The target is the addiction module antidote protein from Pseudomonadota.

Target sequence: MTTKTTQFDVQAHLQTDEDCRLFLEAVFEDGGDDVSYIAQAIGEVVRARGMMQLARETGLSRESLYRALSAEGNPSFATVLKVMHALGMQLTPTAA

Starting antibody Fv, numbered sequentially along each chain: VH: QVQLQQSGPELVRPGVSVKISCKGSGYLSKFHNIHWVKQSHAKSLEWIGVFYLADDDTNYNQKFKGRATMTVDKSSSTAYMELARLTSEDSAIYYCARTGAGPYPYVGMKYWGQGTSVTVSS VL: DIVLTQSPASLAVSLGQRATISCRASESLLDDGDNYLNWFQQKPGQPPKLLISAASKLQSGVPARFIGSGSGTDFSLNIHPVEEDDTAMYFCQQTDYYPWTFGGGTKLEIK

Structure prediction before any mutation:
């Protein structure tokens, strides 16, 4: 009997800071230059950590943060760096 | 740089088992899903199944259920697929492949091992 | 199981022209507004290479001359203009239901 493909439930698997780091690592590996996909994934991590806390730490309003990290978002690189720093992470280039 | 390195060719007799390994050059995370695919000489591709590292859940193609066993050794970042009770029809190239985190259908099987040739001699 | 029927089984196309490969699914692959259909390219001695996911989403690093289209049960891969490097087998794959299944493949040759 066929079974519908199981969707990935991101929030169920974002329980620790390490989970969040591993999730974003996987997303950056797969996402290439897909801004919408990467922005939405960062938004999933921000939601798991707490939108209000991340807004305070980045200095962005909750509304701005939500919009930037949505499927329709196109966050500035400055916004991405602020969010990554607030998450305790750094972007590091690697060879393709 | 993502690379999946599979174990080498197998020449086996009918009725035995083979266990193929698939090791990532980097860390295998709980947000990766490992798939196994068979390719026969007729170039046909058959999906064997998927191992979800997040919860160790699996889904097997019914054609291979009960003969194929997928496992992952997380400490060594190595996935395994064991195929039992081999016949000549199992002679094929076997691939591991990885999907990343994200919703289907947008993510797919992007990273593949080089393939492991299995020959079952009668 | 969902059966994917590719056509033609092989085709030869002149350099610079258009190649069109068809994939028909035995059941609709449109689910919650998304099509669960992928395209792969495979050259001899190599694993398959993912070209397109979700029927039309071009993968990073894949040339824009590869265009996936279609919805529901009828899908196509168009390659225009074809280049010599496009000589390969092409497979469609559905990921809507387990077991995931592949089409029988289409051999493309460039003259």
């Amino acid at each position: 009997m066929t079974t519908k493909t199981t969707q990935f439930d991101v929030q169920a698997h974002l329980q620790t800071d390490e989970d969040c780091r591993l999730f974003l690592e996987a997303v950056f590996e797969d996402g290439g230059d897909d801004v919408s996909y990467i922005a939405q994934a960062i938004g999933e991590v921000v939601r798991a950590r707490g939108m209000m806390q991340l807004a305070r730490e980045t200095g962005l309003s909750r509304e701005s943060l939500y919009r930037a990290l949505s499927a329709e978002g196109n966050p500035s690189f400055a916004t991405v760096l602020k969010v990554m720093h607030a998450l305790g992470m750094q972007l590091t280039p690697t060879a393709a | 740089q993502v690379q999946l390195q599979q174990s080498g060719p197998e020449l086996v007799r009918p009725g035995v088992s083979v266990k193929i390994s698939c090791k990532g050059s980097g860390y295998l995370s709980k947000f990766h899903n490992i798939h196994w695919v068979k390719q026969s000489h007729a170039k046909s591709l058959e999906w064997i199944g998927v191992f979800y590292l997040a919860d160790d859940d699996t889904n097997y193609n019914q054609k291979f259920k009960g003969r194929a066993t997928m496992t992952v050794d997380k400490s060594s970042s190595t996935a395994y697929m064991e195929l039992a009770r081999l016949t000549s029809e199992d002679s094929a190239i076997y691939y591991c492949a990885r999907t990343g985190a994200g919703p289907y259908p947008y993510v797919g099987m992007k990273y593949w091992g080089q393939g492991t040739s299995v020959t079952v001699s009668s | 199981d969902i059966v994917l029927t590719q056509s033609p089984a092989s085709l030869a196309v002149s350099l610079g022209q258009r190649a069109t490969i068809s994939c028909r699914a035995s059941e609709s692959l449109l689910d919650d507004g998304d099509n669960y259909l992928n395209w792969f390219q495979q050259k001899p001695g190599q694993p398959p290479k993912l070209l397109i996911s979700a029927a039309s989403k071009l993968q990073s690093g894949v040339p824009a001359r590869f265009i996936g289209s279609g919805s529901g049960t009828d899908f196509s891969l168009n390659i225009h203009p074809v280049e010599e490097d496009d000589t390969a087998m092409y497979f469609c794959q559905q990921t809507d239901y387990y077991p995931w299944t592949f089409g029988g493949g289409t051999k493309l040759e460039i003259k």

Every structure and binding outcome here comes from prediction, and nothing has been measured.

The first mutant changes N to T at heavy-chain position 33 and W to H at light-chain position 100. The asparagine has no stable contact with the target, while the tryptophan, in CDR-L3, lies against target T5 and hydrogen-bonds to it. The pair outperforms the starting design in silico and becomes the baseline. Histidine keeps the hydrogen bond with a smaller ring, the threonine stays off the target, and heavy-chain K110 and Y111 gain contacts with target D30. Either mutation could be responsible.

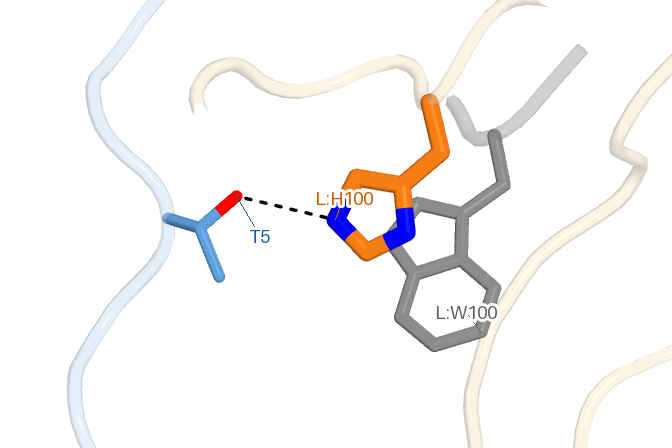
W to H at light-chain position 100 beside target T5, with the old side chain gray, the new one orange and the target blue. The close-ups each come from a single predicted structure, whose polar contacts are dashed; the text follows the consensus of the predictions, so the two can differ.

Next comes G to R at heavy-chain position 100, in CDR-H3, where glycine only grazes target D30 and Y37. This mutant scores above the baseline and is carried forward. Arginine lies along both residues and forms a salt bridge with target D34, and heavy-chain H32 gains a hydrogen bond to target D30. A long, positive side chain probably suits the site because it fills empty space beside an acidic patch.

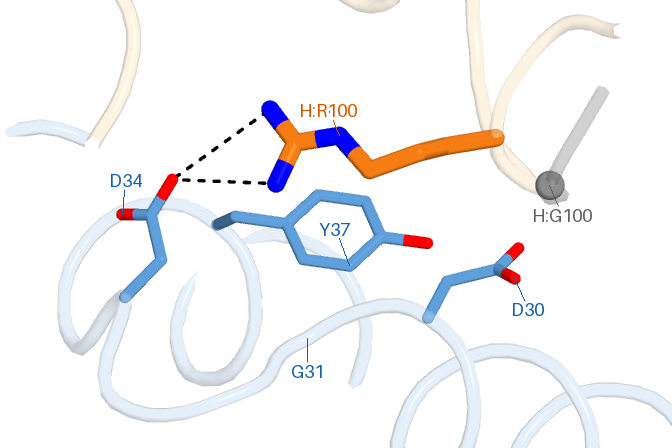
G to R at heavy-chain position 100, with target D30, G31, D34 and Y37.

In CDR-H1, F to I at heavy-chain position 31 replaces a ring nestled among target F8, H13, L14, L22 and F23. The mutant underperforms in silico. Isoleucine no longer reaches target L14 or L22, and neighbouring heavy-chain K30 loses its salt bridge to target D19. Hydrophobicity alone seems insufficient, as the smaller branched side chain covers less of this pocket than the ring does.

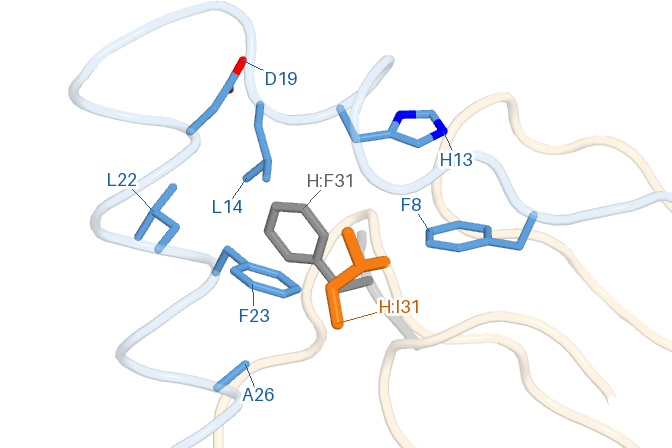
F to I at heavy-chain position 31, with target F8, H13, L14, D19, L22, F23 and A26.

Two light-chain mutations come together, Y to Q at position 36 and P to Y at position 99. The tyrosine, in CDR-L1, rests on target Q7, and the proline, in CDR-L3, has no lasting contact. The result scores far below the baseline. Neither new residue engages the target, the pose shifts, and light-chain D31 loses its salt bridge to target K4. Lost packing could be the cause, as could the removal of a proline that shapes its loop.

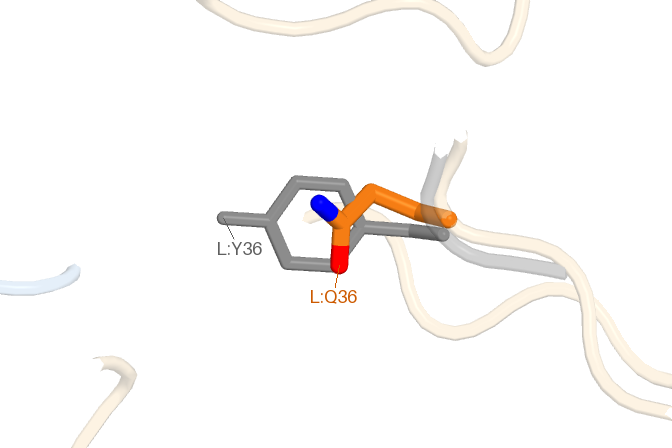
Y to Q at light-chain position 36, with the old binder laid onto the new pose and no target residue near enough to draw.

Another mutant combines S to N at heavy-chain position 29 with T to N at heavy-chain position 33, restoring the original residue there. The serine brushes target A26, and the threonine has no steady partner. It scores about level with the baseline and is not kept. In a shifted pose, heavy-chain N29 meets target L22 and heavy-chain H32 switches from target D30 to E29, while heavy-chain R98 and R100 lose their salt bridges to target D30 and D34. The gains and losses may cancel.

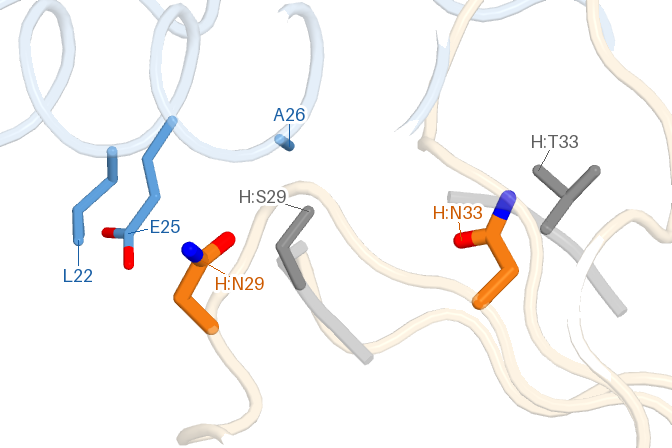
S to N at heavy-chain position 29 and T to N at position 33, with target L22, E25 and A26.

Three mutations follow: F to E at heavy-chain position 31, Y to L at heavy-chain position 106 and Y to S at light-chain position 36. The old residues respectively fill the pocket around target F23, skim target Q40 and lean on target Q7. In silico, this mutant underperforms by a wide margin. Glutamate retains only target F8 and F23, and neither leucine nor serine holds a contact. A charge in a largely hydrophobic pocket is a likely cost, though its share cannot be separated.

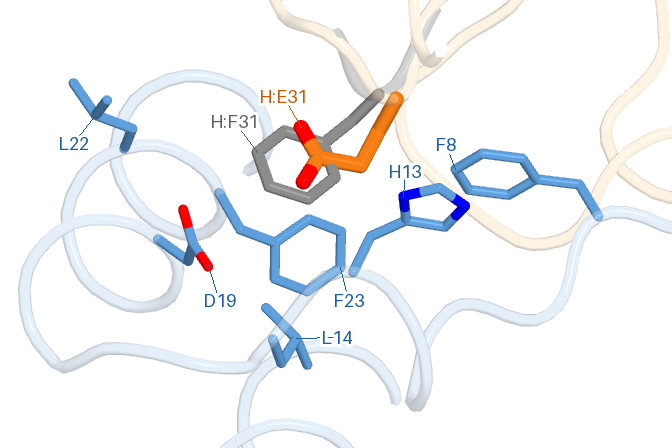
F to E at heavy-chain position 31, with target F8, H13, L14, D19, L22 and F23.

The next mutant carries R to P at heavy-chain position 100, Y to P at heavy-chain position 104 and Y to L at light-chain position 36. The arginine contacts target D30, D34 and Y37, and the tyrosines touch target F8 and Q7 respectively. Performance in silico is essentially unchanged, and the baseline stays. Heavy-chain P100 still sits against target D30 and Y37 without the salt bridge, heavy-chain P104 covers target Q7 and F8, and light-chain L36 keeps target Q7. Preserved packing at all three sites may explain the tolerance.

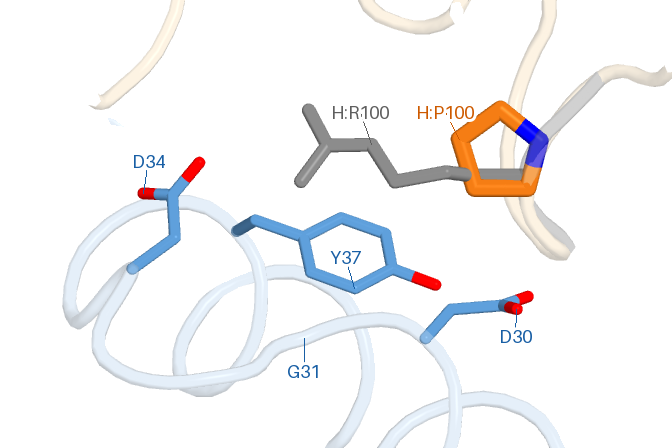
R to P at heavy-chain position 100, with target D30, G31, D34 and Y37.

A different combination is F to G at heavy-chain position 31, R to K at heavy-chain position 100 and Y to P at light-chain position 36. These replace the pocket-filling ring, the partner of target D34 and a contact with target Q7. The mutant scores well below the baseline. The pose moves, glycine hardly reaches the pocket, and proline has no stable contact. Lysine lies against target D30 and Y37 but forms no salt bridge. The emptied pocket is a plausible cause, given that even isoleucine falls short there, but all three may contribute.

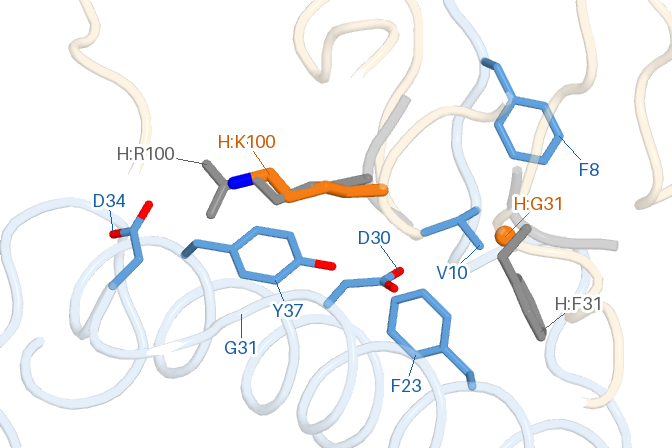
F to G at heavy-chain position 31 and R to K at position 100, with target F8, V10, F23, D30, D34 and Y37.

H to F at heavy-chain position 32 replaces a CDR-H1 side chain that hydrogen-bonds to target D30. The mutant scores on a par with the baseline and is set aside. Phenylalanine settles against target A26, and heavy-chain K30 and F31 add contacts, while heavy-chain R98 and R100 lose their salt bridges to target D30 and D34. This looks like an even exchange of polar contacts for packing.

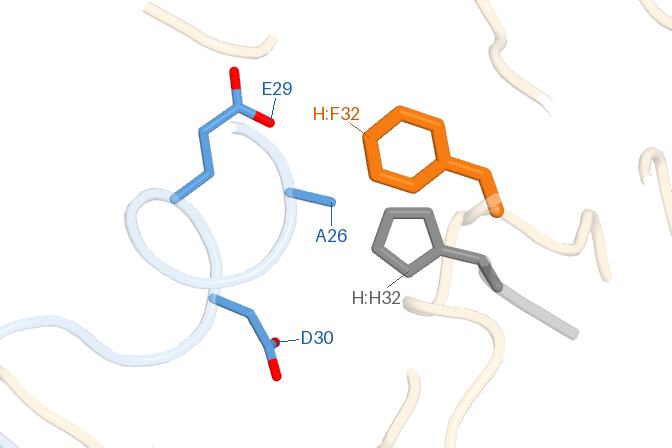
H to F at heavy-chain position 32, with target A26, E29 and D30.

R to S at heavy-chain position 98 is tried with two light-chain mutations, Y to P at position 36 and D to E at position 96. The arginine pairs with target D30, the tyrosine touches target Q7, and the aspartate pairs with target K4 while bonding to the backbone of target T5. Together they underperform heavily in silico. Serine and proline make no steady contact, and glutamate keeps the backbone bonding but not the salt bridge. Losing contacts on both chains at once probably adds up.

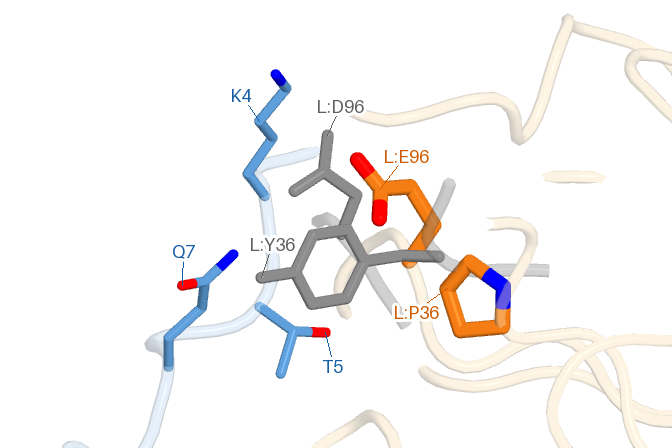
D to E at light-chain position 96 and Y to P at position 36, with target K4, T5 and Q7.

Within CDR-H3, a heavy-chain mutant has Y to F at position 104, V to E at position 107 and K to A at position 110. The tyrosine touches target F8, the valine touches target Y37, and the lysine has no stable partner. This one outperforms the baseline in silico, and all three mutations are carried forward. Heavy-chain F104 now lies along a target helix at Y37, Q40, A41 and E44, while heavy-chain P103 picks up target F8. Glutamate only brushes target Y37, and alanine stays clear. Dropping the hydroxyl may let the ring settle on the helix, but no mutant isolates that effect.

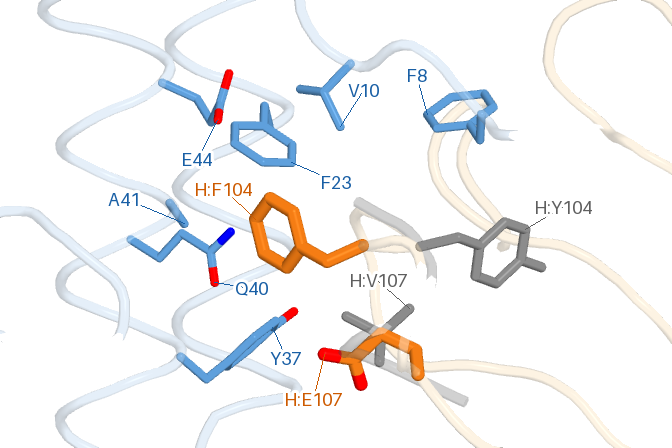
Y to F at heavy-chain position 104 and V to E at position 107, with target F8, Y37, Q40, A41 and E44.

A to Y at heavy-chain position 101 alters a residue that tucks against target A26 and V27 and bonds through its backbone to target D30 and Y37. The mutant scores far below the new baseline. Tyrosine contacts target F23 and Y37, giving up target A26, V27 and the bond to D30, and heavy-chain F104 loses target E44. The site appears to have room for a methyl group, so a ring probably disturbs the seating of the loop.

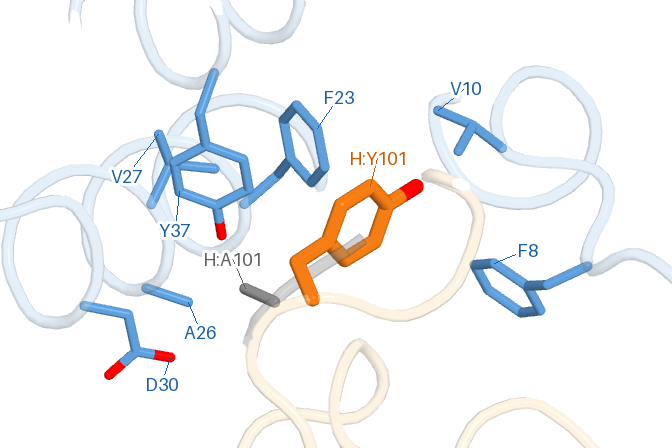
A to Y at heavy-chain position 101, with target F8, V10, F23, A26, V27, D30 and Y37.

The following mutant joins R to N at heavy-chain position 98 with Y to G at light-chain position 97 and Y to F at light-chain position 98. The arginine forms a salt bridge with target D30, and the two tyrosines between them line the target's N-terminal stretch from T2 to T6. It underperforms in silico. Asparagine loses target D30, glycine loses the packing along target T2 to K4, and phenylalanine keeps target T3 and T5 but not the hydrogen bond to T6. The CDR-L3 backbone bonds at both positions survive, which suggests the cost lies in side-chain contacts.

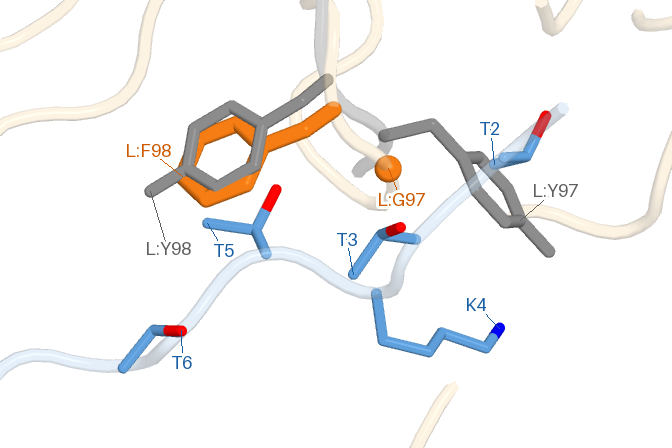
Y to F at light-chain position 98 and Y to G at position 97, with target T2 through T6.

T to W at heavy-chain position 99 comes with Y to R at light-chain position 97 and Y to N at light-chain position 98. The threonine has only a glancing contact with target D30, and the tyrosines hold the N-terminal stretch as before. This combination scores a long way below the baseline. The new light-chain residues keep most of the old contacts, and tryptophan remains marginal, so local contacts explain little. Heavy-chain A101, P103 and F104 lose target V27, F8 and A41 respectively, hinting that the bulky tryptophan may distort CDR-H3.

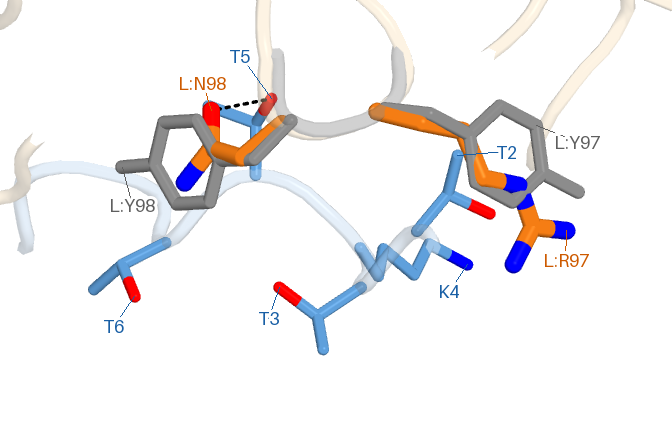
Y to N at light-chain position 98 and Y to R at position 97, with target T2 through T6.

On the heavy chain, R to G at position 98 is paired with F to N at position 104. The arginine bridges to target D30, and the ring covers the target helix from Y37 to E44. The mutant underperforms severely in silico. Its complex cannot be modelled with confidence, so the new contacts are unknown. Removing a charge pair and an aromatic surface, while adding a flexible glycine, may leave CDR-H3 poorly anchored.

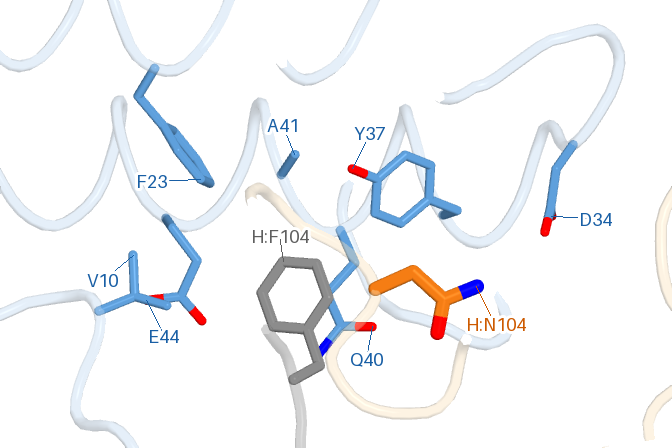
F to N at heavy-chain position 104, with the mutant laid onto the baseline pose near target V10, F23, D34, Y37, Q40, A41 and E44.

H to F at heavy-chain position 32 returns on the current baseline, where histidine still hydrogen-bonds to target D30. Again the two designs score about alike, and histidine stays. The phenyl ring meets target A26, and heavy-chain F31 and A101 regain target F8 and F23 respectively, while heavy-chain A101 and Y111 lose hydrogen bonds to target D30. The trade of polar bonds for packing seems to balance in both backgrounds.

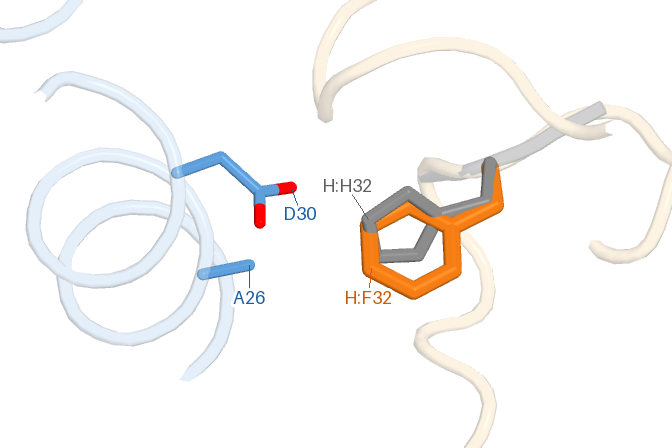
H to F at heavy-chain position 32, with target A26 and D30.

R to T at heavy-chain position 100 changes only the residue that lies along target D30 and Y37 and pairs with target D34. The mutant scores below the baseline. Threonine keeps the packing but is short and uncharged, so the missing salt bridge is the likely cost. That bridge cannot be indispensable, however, since the earlier proline mutant holds level without it, perhaps helped by proline's rigidity or by its companion mutations.

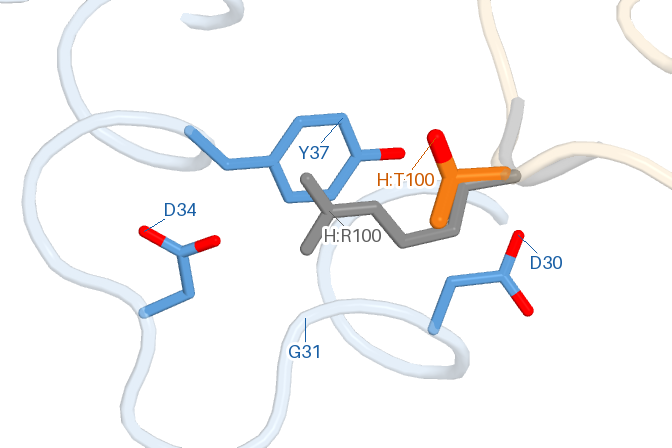
R to T at heavy-chain position 100, with target D30, G31, D34 and Y37.

In CDR-L2, K to N at light-chain position 57 replaces a lysine in faint contact with target D34 and S36. It makes no clear difference in silico, and lysine is retained. Asparagine has no steady partner, although heavy-chain Y106 and E107 and light-chain Y36 gain contacts. This position probably sits at the rim of the interface and contributes little.

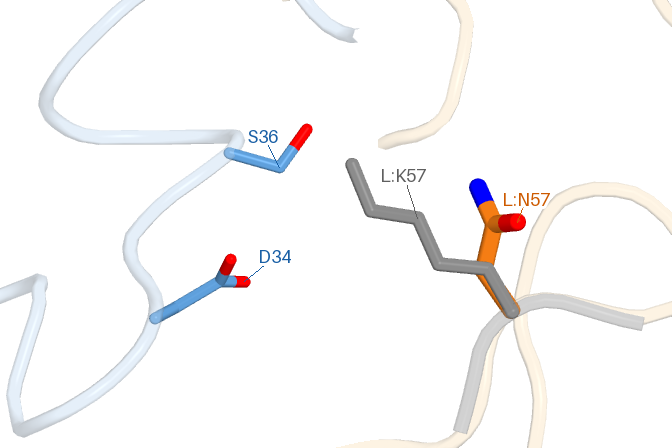
K to N at light-chain position 57, with target D34 and S36.

The best design overall is the baseline set by the mutations at heavy-chain positions 104, 107 and 110. Its heavy chain carries N to T at position 33, G to R at position 100, Y to F at position 104, V to E at position 107 and K to A at position 110, and its light chain carries W to H at position 100. It far outperforms the starting design in silico, and its interface is predicted with confidence.

Final sequence: VH: QVQLQQSGPELVRPGVSVKISCKGSGYLSKFHTIHWVKQSHAKSLEWIGVFYLADDDTNYNQKFKGRATMTVDKSSSTAYMELARLTSEDSAIYYCARTRAGPFPYEGMAYWGQGTSVTVSS VL: DIVLTQSPASLAVSLGQRATISCRASESLLDDGDNYLNWFQQKPGQPPKLLISAASKLQSGVPARFIGSGSGTDFSLNIHPVEEDDTAMYFCQQTDYYPHTFGGGTKLEIK

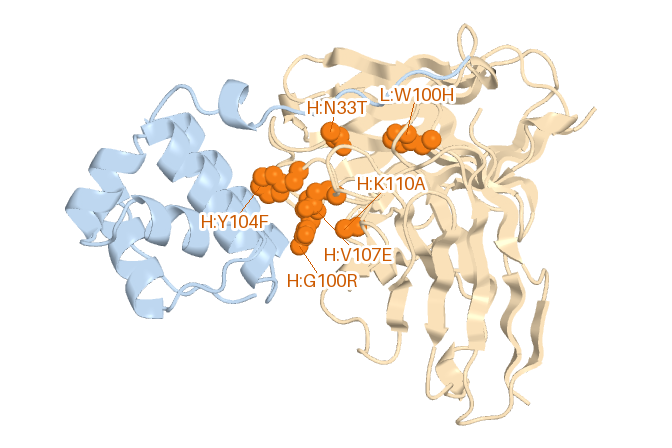
The whole final complex, with the target pale blue, the binder pale orange and the side chains that differ from the start as orange spheres.

The predictions favor a binder that covers the target's hydrophobic helical surfaces with side chains of matching size. That means phenylalanine at heavy-chain position 31 against target H13, L14 and F23, a small alanine at heavy-chain position 101 against target A26 and V27, and, on less direct evidence, phenylalanine at heavy-chain position 104 along target Y37 to E44. Beside acidic target D30 and D34, they favor arginine at heavy-chain position 100 and probably at position 98, whose replacement is only tested in combinations, all of which score lower.

On the light chain, the favored designs hold the target's N-terminal stretch through backbone hydrogen bonds from positions 95 to 98, with tyrosines at 97 and 98, a hydrogen-bonding residue at 100 and an aspartate at 31 facing target K4. Light-chain position 36 appears to accept tyrosine or leucine, while heavy-chain position 32 and light-chain position 57 tolerate the substitutions tried. The predictions argue against shrinking heavy-chain position 31 or putting a large ring at heavy-chain position 101. From combined mutants only, they also caution against a charge at heavy-chain position 31, bulk at heavy-chain position 99, a small polar residue at heavy-chain position 104, and glutamine, serine or proline at light-chain position 36.